# Engineering a nanobody against a bacterial molybdopterin oxidoreductase

The target was a bacterial molybdopterin oxidoreductase, or possibly one domain of it: MNGQFTCVVCPTGCVVNAEWNETELLSTDHAQCKLSWDYVRGEIFDPRRTVTTTVRVDDGDLPLVSVKSDPPVPKRTVFEVMQHLSHVVVKAPVNIGDIVVTNVLDTGSNIVATKRIQRKV

The starting nanobody, numbered sequentially along its chain, was: QVQLVETGGGLVQAGGSLRLSCVASGGLSNTKFVGWFRQAPGKERDFVAGISLSSSITYYQDSVKGRFTISRDNAKNTVYLQMNSLKPEDTAVYYCKAVVEDEDDEDKDYQVWGRGTLVTVSS

Predicted starting complex, target first:
């Protein structure tokens, strides 16, 4: 397997060419830089993203609540998670930290509220 | 697009603390990595600390390990650099950088820099 990465420790953001197999990073153009190596290895074997968006609220004093994924979801799932959340409706009241979706799309991550929404009077 | 604004710089005595903030307008959804760099007068811009937003793994230059802590607040689209036990050698302009995945070309990243914030550590 081969791929290109941005060198995160370089101010110019050089391209790093890397080679890996199913279990380990074999080589990079920046092999002498431990931070660059560790970053590339982390991105190959555990690429994750925090999803931050809004979901619809039924019977709330506001129509939407902000949510996030916790922990981050796999990068490959981000688009599907966003699409799934566009159809989710949660019933007021909502408190900060409430789990809106448990184990979203089998990612091992929850979708949690980051804002309080009270019930409509 | 993503724009970065750094705050929290200033003058501090040696041994003191500062917290820098990097606020990302446009959000951090497609951002892979946020890093702090610093540039002292007459020196090159050097990596200080960073966080992978995909893995939450943090990275530190050896000279700041144990003194500086990077963290993020996803709800505020903000990355923080807590700087403790500051030394005169830490005097520099501190820059925030984001590495962002291009939505049109998932294999292509681009970089965004903030304008920088000055940190002066007096002895």
């Amino acid at each position: 397997m081969n791929g290109q990465f941005t060198c995160v420790v370089c101010p110019t953001g050089c391209v790093v060419n890397a080679e890996w197999n199913e279990t380990e990073l074999l080589s990079t153009d920046h092999a002498q830089c431990k931070l660059s190596w560790d970053y590339v290895r982390g991105e190959i074997f555990d690429p994750r993203r925090t999803v931050t968006t809004t979901v619809r609220v039924d019977d709330g004093d506001l129509p939407l609540v902000s949510v996030k994924s916790d922990p981050p979801v796999p990068k490959r799932t981000v688009f599907e998670v966003m699409q799934h959340l566009s159809h989710v409706v949660v019933k007021a009241p909502v408190n900060i930290g409430d789990i809106v979706v448990t184990n979203v799309l089998d990612t091992g991550s929850n979708i949690v509220a980051t804002k309080r929404i009270q019930r409509k009077v | 697009q993503v724009q970065l604004v750094e705050t929290g710089g200033g003058l501090v005595q040696a041994g003191g603390s500062l917290r820098l903030s990097c606020v990302a307008s446009g959000g951090l959804s497609n951002t892979k990595f946020v890093g702090w760099f610093r540039q002292a007068p007459g020196k090159e811009r050097d990596f200080v600390a960073g966080i992978s937003l995909s893995s939450s793994i943090t990275y530190y230059q050896d000279s700041v390990k144990g003194r500086f802590t990077i963290s993020r607040d996803n709800a505020k689209n903000t990355v923080y650099l807590q700087m403790n036990s500051l030394k005169p050698e830490d005097t520099a302009v501190y820059y925030c950088k984001a590495v962002v995945e291009d939505e049109d070309d998932e294999d292509k990243d681009y970089q965004v820099w903030g304008r920088g914030t000055l940190v002066t550590v007096s002895s």

All structures and binding effects described here were computed, and none was measured in an experiment.

## Step 1: S54K and S55E

S54K and S55E, both in CDR2, were predicted to destabilize the complex. S54 had hydrogen-bonded to target E43 and the backbone of target R48, while S55 had only grazed the surface. The variant could not be placed reliably, so its contacts gave no explanation. The starting design remained the incumbent, the best so far.

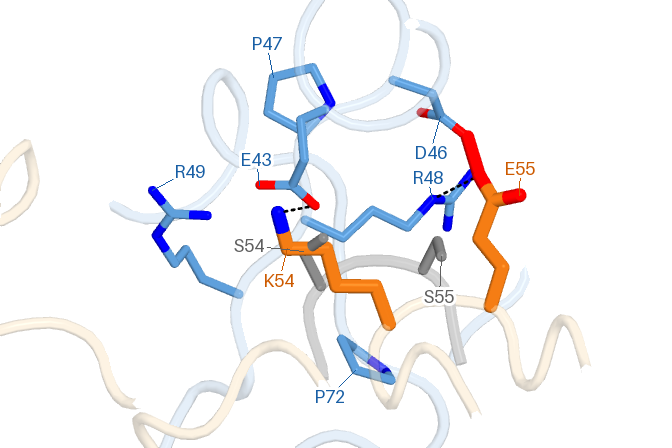
S54K and S55E near target E43, D46 and R48, with old side chains in gray, new ones in orange and target residues in blue. Dashes in these pictures mark polar contacts in a single prediction; the text counts only contacts that most of the models share.

## Step 2: S55T, I57T and Q111D

S55T, I57T and Q111D left predicted binding about the same. In CDR3, D111 gave up the glutamine's hydrogen bond to the backbone of target T12. Position 55 stayed marginal, and position 57 still had no stable partner. Either the lost bond mattered little or the changes offset one another. None was kept.

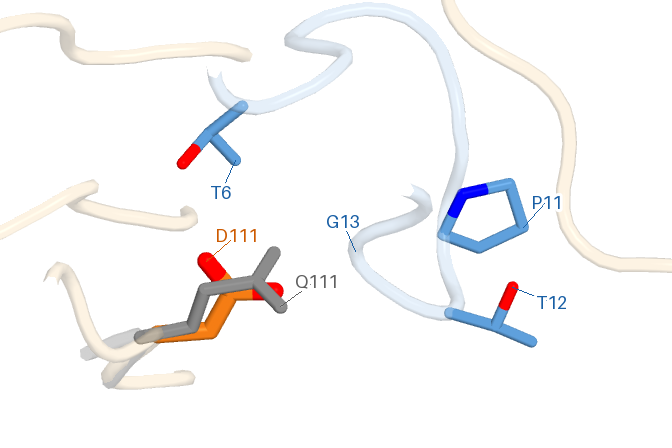
Q111D beside target T6, T12 and G13, with the old binder superimposed on the new pose.

## Step 3: F33N, L53F and S55R

Combining F33N, L53F and S55R gave a poorer predicted binder. F33, in CDR1, had rested against target V8 and Y39, a hydrophobic surface that a small polar asparagine would probably cover badly. With three changes and no dependable model of the complex, the cause stayed uncertain. The incumbent stood.

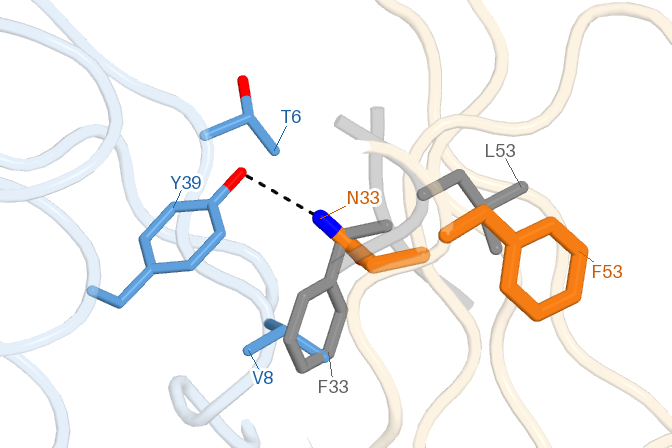
F33N and L53F, shown with target T6, V8 and Y39.

## Step 4: S29D and E101R

With S29D and E101R, the nanobody was predicted to bind far better. In CDR1, S29 had only brushed target T52, whereas D29 lay against target T50 and T52 and formed a salt bridge with target K68.

In CDR3, R101 surrendered the glutamate's salt bridges to target R49 and K75 and settled against R49 despite their shared positive charge. Binder E106 gained a bridge to that target arginine, perhaps easing the repulsion. Neither change could be credited alone, and both entered the new incumbent.

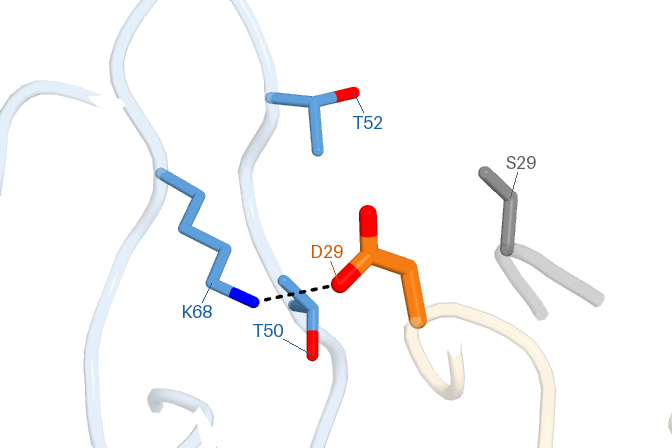
S29D beside target T50, T52 and K68.

## Step 5: F33W and S54Y

F33W and S54Y were expected to hurt binding. W33 preserved the packing with target V8 and Y39 and added a hydrogen bond to the V8 backbone. Y54 leaned on target R48 and P72 but lost the serine's bond to target E43. That loss, or the added bulk, may have outweighed the gains, and the pair was dropped.

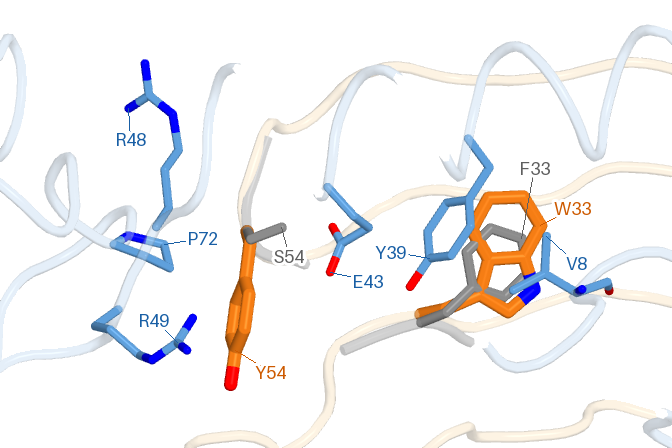
S54Y and F33W among target V8, Y39, E43, R48 and P72.

## Step 6: D29W and K97Q

D29W with K97Q was predicted to diminish binding sharply. W29 still touched target K68 but had no charge to pair with it. In CDR3, the shorter Q97 lost the lysine's hydrogen bond to the backbone of target C10. Either missing polar link could have been costly, and neither change was retained.

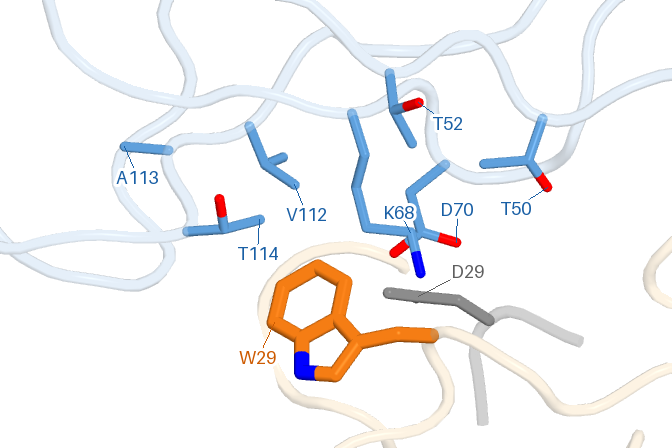
D29W near target T50, T52, K68 and D70.

## Step 7: S54P and Q111I

S54P and Q111I produced a much poorer predicted binder. Proline lacked the hydroxyl that had bonded to target E43, and isoleucine could not reproduce the glutamine's bond to the backbone of target G13. Binder D29 also lost its bridge to target K68, suggesting that the disturbance spread. The incumbent was unchanged.

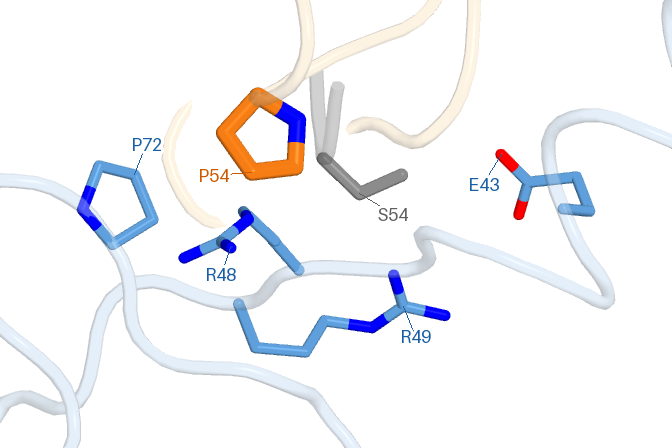
S54P beside target E43, R48 and P72.

## Step 8: K32I, L53W and D109N

The variant carrying K32I, L53W and D109N was predicted to bind worse. I32 gained packing with target Y39, W53 stayed peripheral, and N109 kept a hydrogen bond to target T6. However, binder F33 and Y59 both lost their packing with that target tyrosine, so one new contact may have displaced two useful ones. The variant was set aside.

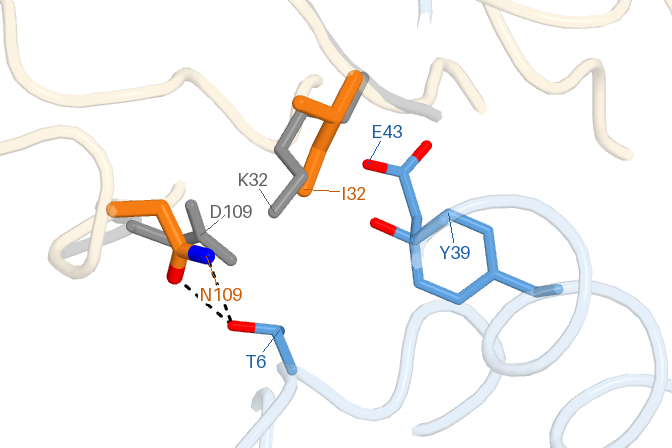
K32I and D109N with target T6, Y39 and E43.

## Step 9: R101D and E106R

R101D and E106R, two charge reversals in CDR3, were predicted to destabilize the complex greatly. Both old residues had engaged target R49, one by packing and the other through a salt bridge, and neither replacement held a lasting contact. Net charge was unchanged, so the placement of the charges seemed to matter more than their sum. The incumbent stayed.

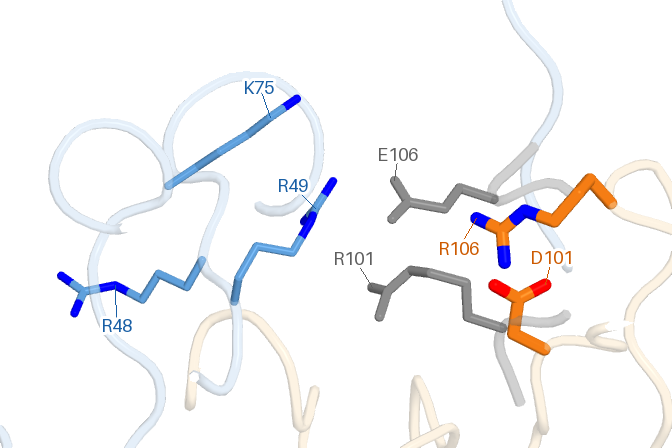
R101D and E106R near target R48, R49 and K75.

## Step 10: S56L, Y59Q and D109H

Together, S56L, Y59Q and D109H were expected to hurt. In CDR2, Y59 had spanned L35, D38 and Y39 on a target helix, while Q59 shifted toward target C33 and bonded to the backbone of target L35. H109 lost the hydrogen bond to target T6, and L56 found no partner. Reduced helix coverage and the missing bond were both plausible causes. All three changes were discarded.

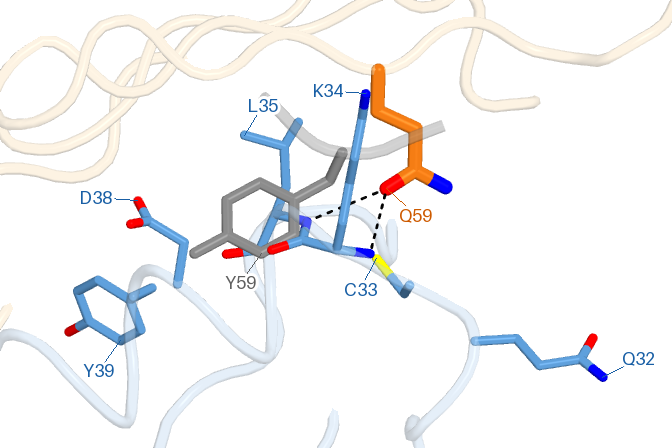
Y59Q beside target C33, L35, D38 and Y39.

## Step 11: Y59I and D109E

Y59I and D109E were predicted to boost binding. I59 nestled against target V9 and L35, a natural match between aliphatic side chains, and binder I57 came to rest on target D38. The longer E109 bonded to both the side chain and the backbone of target T6. Either change might have supplied the gain, and both joined the incumbent.

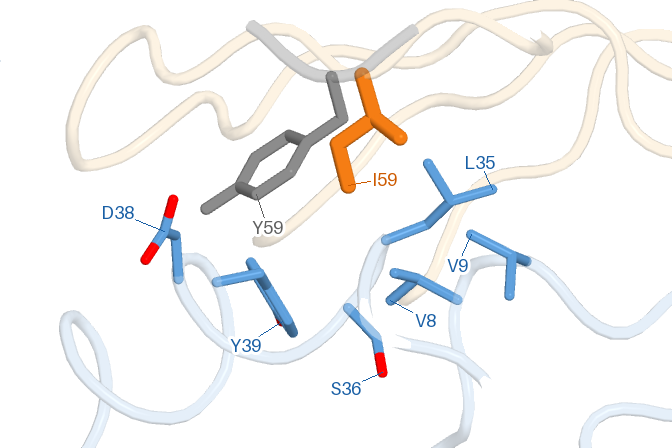
Y59I among target V9, L35, D38 and Y39.

## Step 12: I57Y and R101E

After I57Y and the reversion R101E, the design was predicted to bind much worse. Y57 added a hydrogen bond to target D38, and E101 recovered its salt bridges to target R49 and K75. Meanwhile binder E106 lost its bridge to target R49, and binder D29 its packing with target T50 and T52. Attractive local pairings apparently came at a price elsewhere, and the incumbent held.

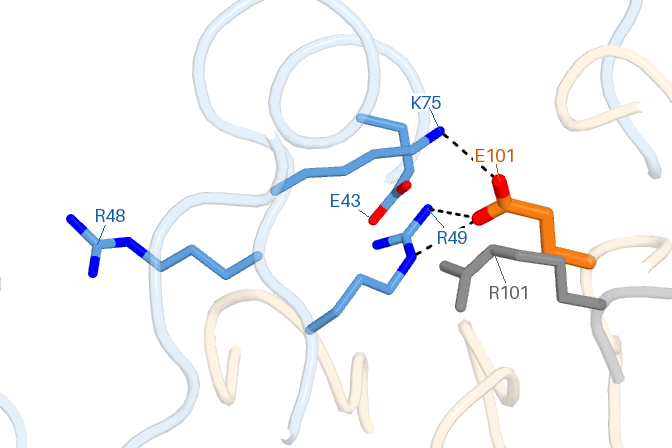
R101E near target E43, R49 and K75.

## Step 13: L53V and R101I

L53V and R101I were predicted to diminish binding. Position 53 still only skimmed target P72. I101 packed against target R49 without the arginine's charge repulsion, yet binder E106 again lost its salt bridge there. This hinted that R101 helped position E106, although no variant isolated the effect. Neither change was carried forward.

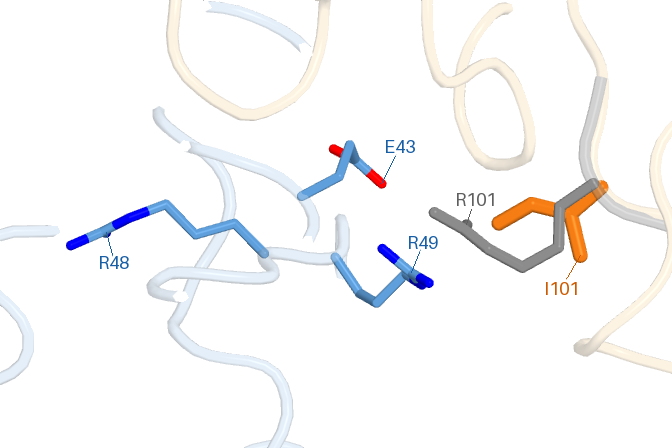
R101I beside target E43, R48 and R49.

## Step 14: S55T, S56G and I57T

The adjacent CDR2 changes S55T, S56G and I57T were predicted to stabilize the complex. S55 had lacked a stable partner, but T55, with its extra methyl group, met target G42 and D46. T57 eased away from target D38. G56 made no lasting contact, though its flexibility may have let the loop settle. The same threonines had brought no net gain in step 2, so context probably mattered. This variant became the incumbent.

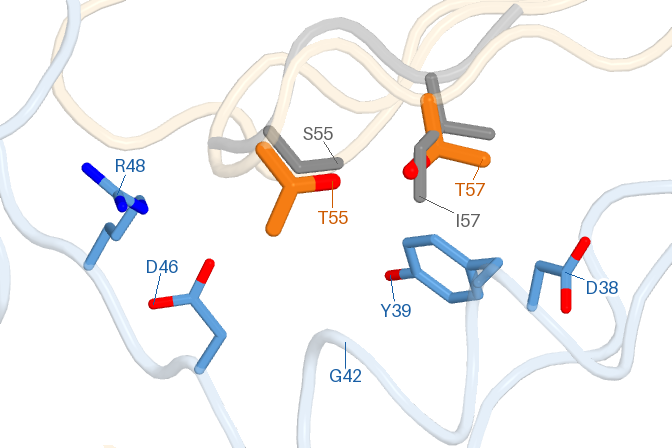
S55T and I57T with target D38, G42 and D46.

## Step 15: I59Y and Q111D

I59Y and Q111D were expected to hurt considerably. The restored tyrosine reached target L35 and Y39 but left target V9, and D111 lost the glutamine's packing with target T6. Step 2 had tolerated Q111D, which cast some suspicion on position 59, though the background differed. The incumbent kept I59 and Q111.

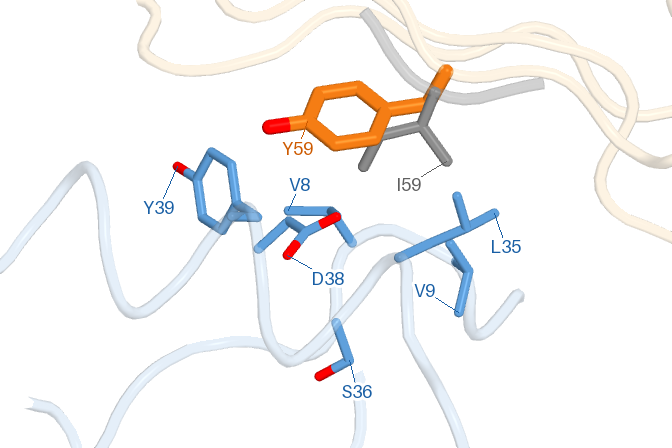
I59Y among target V9, L35 and Y39.

## Step 16: F33V and S54P

Pairing F33V with S54P made a far poorer predicted binder. V33 still touched target V8 and Y39, and P54 lay against target R48, but binder T55 lost its packing with target D46. The contacts hardly explained so large a decline. A smaller side chain at 33 or a stiffened CDR2 could have contributed, and both changes were rejected.

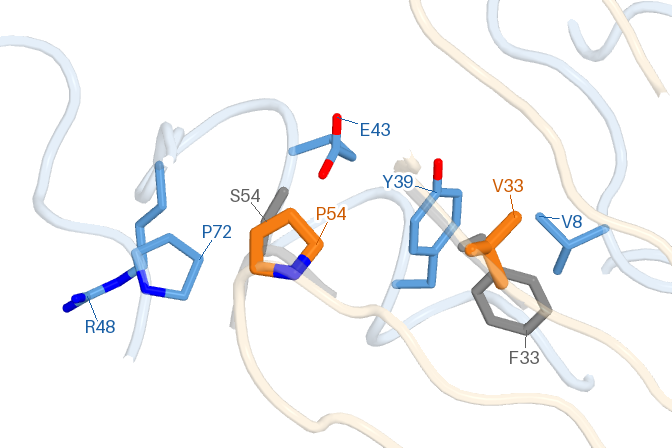
F33V and S54P with target V8, Y39 and R48.

## Step 17: K32R and F33L

K32R and F33L were predicted to destabilize the complex severely. R32 kept the lysine's salt bridge to target E43 but brought its positive charge close to target R49. L33 still met target V8 and Y39, now without an aromatic ring, and binder S52 and T55 lost packing with target Y39 and D46, respectively. Repulsion or a looser fit may have been responsible, and the incumbent remained.

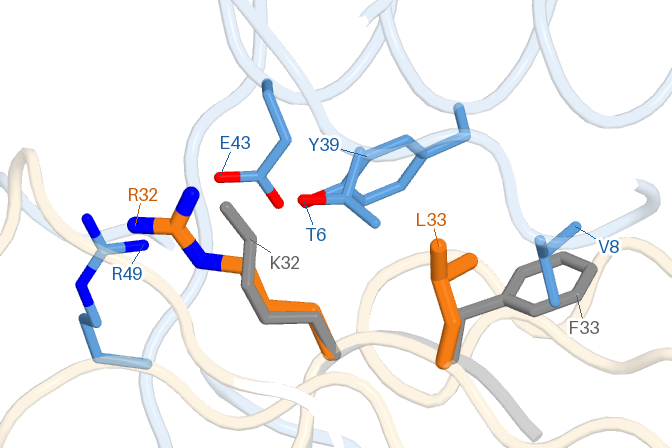
K32R and F33L near target V8, Y39, E43 and R49.

## What the predictions favored

The best design carried S29D, S55T, S56G, I57T, Y59I, E101R and D109E, and was predicted to bind far better than the start, with a confidently modelled interface: QVQLVETGGGLVQAGGSLRLSCVASGGLDNTKFVGWFRQAPGKERDFVAGISLSTGTTIYQDSVKGRFTISRDNAKNTVYLQMNSLKPEDTAVYYCKAVVRDEDDEDKEYQVWGRGTLVTVSS

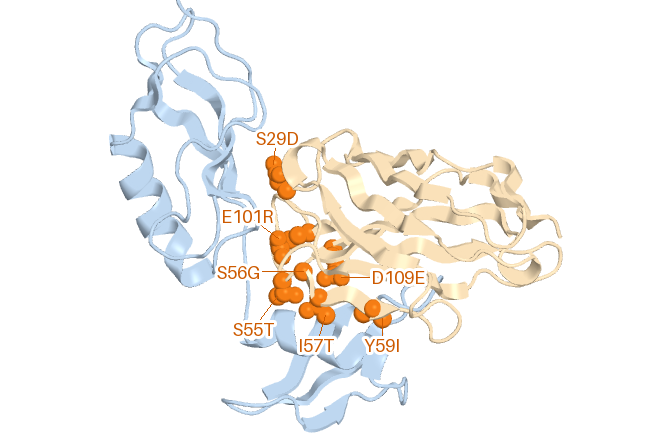
The whole final complex, with the target in pale blue, the binder in pale orange and side chains that differ from the start as orange spheres.

The predictions favored hydrophobic cover for the target loop from V8 to P11 and the nearby helix. On the binder, that meant phenylalanine at 33 against target V8 and Y39, isoleucine at 59 against target V9 and L35, and the framework aromatics F37, F47 and W113, which were never varied. Small CDR2 residues suited the rim, with T55 against target G42 and D46.

Around this core, the favored binder offered an acid at 29 for target K68, lysine at 32 for target E43, and R101 with E106 for target R49. Binder K97 bonded to the backbone of target C10, E109 and Q111 engaged target T6, and framework N74 bonded to target K68 and D70.

The predictions disfavored designs that replaced F33 or R101, put proline or a large residue at 54, or stripped the charges from 29 and 97. Because the changes always came in groups, these preferences were inferences, and an added salt bridge or hydrogen bond did not by itself ensure better predicted binding.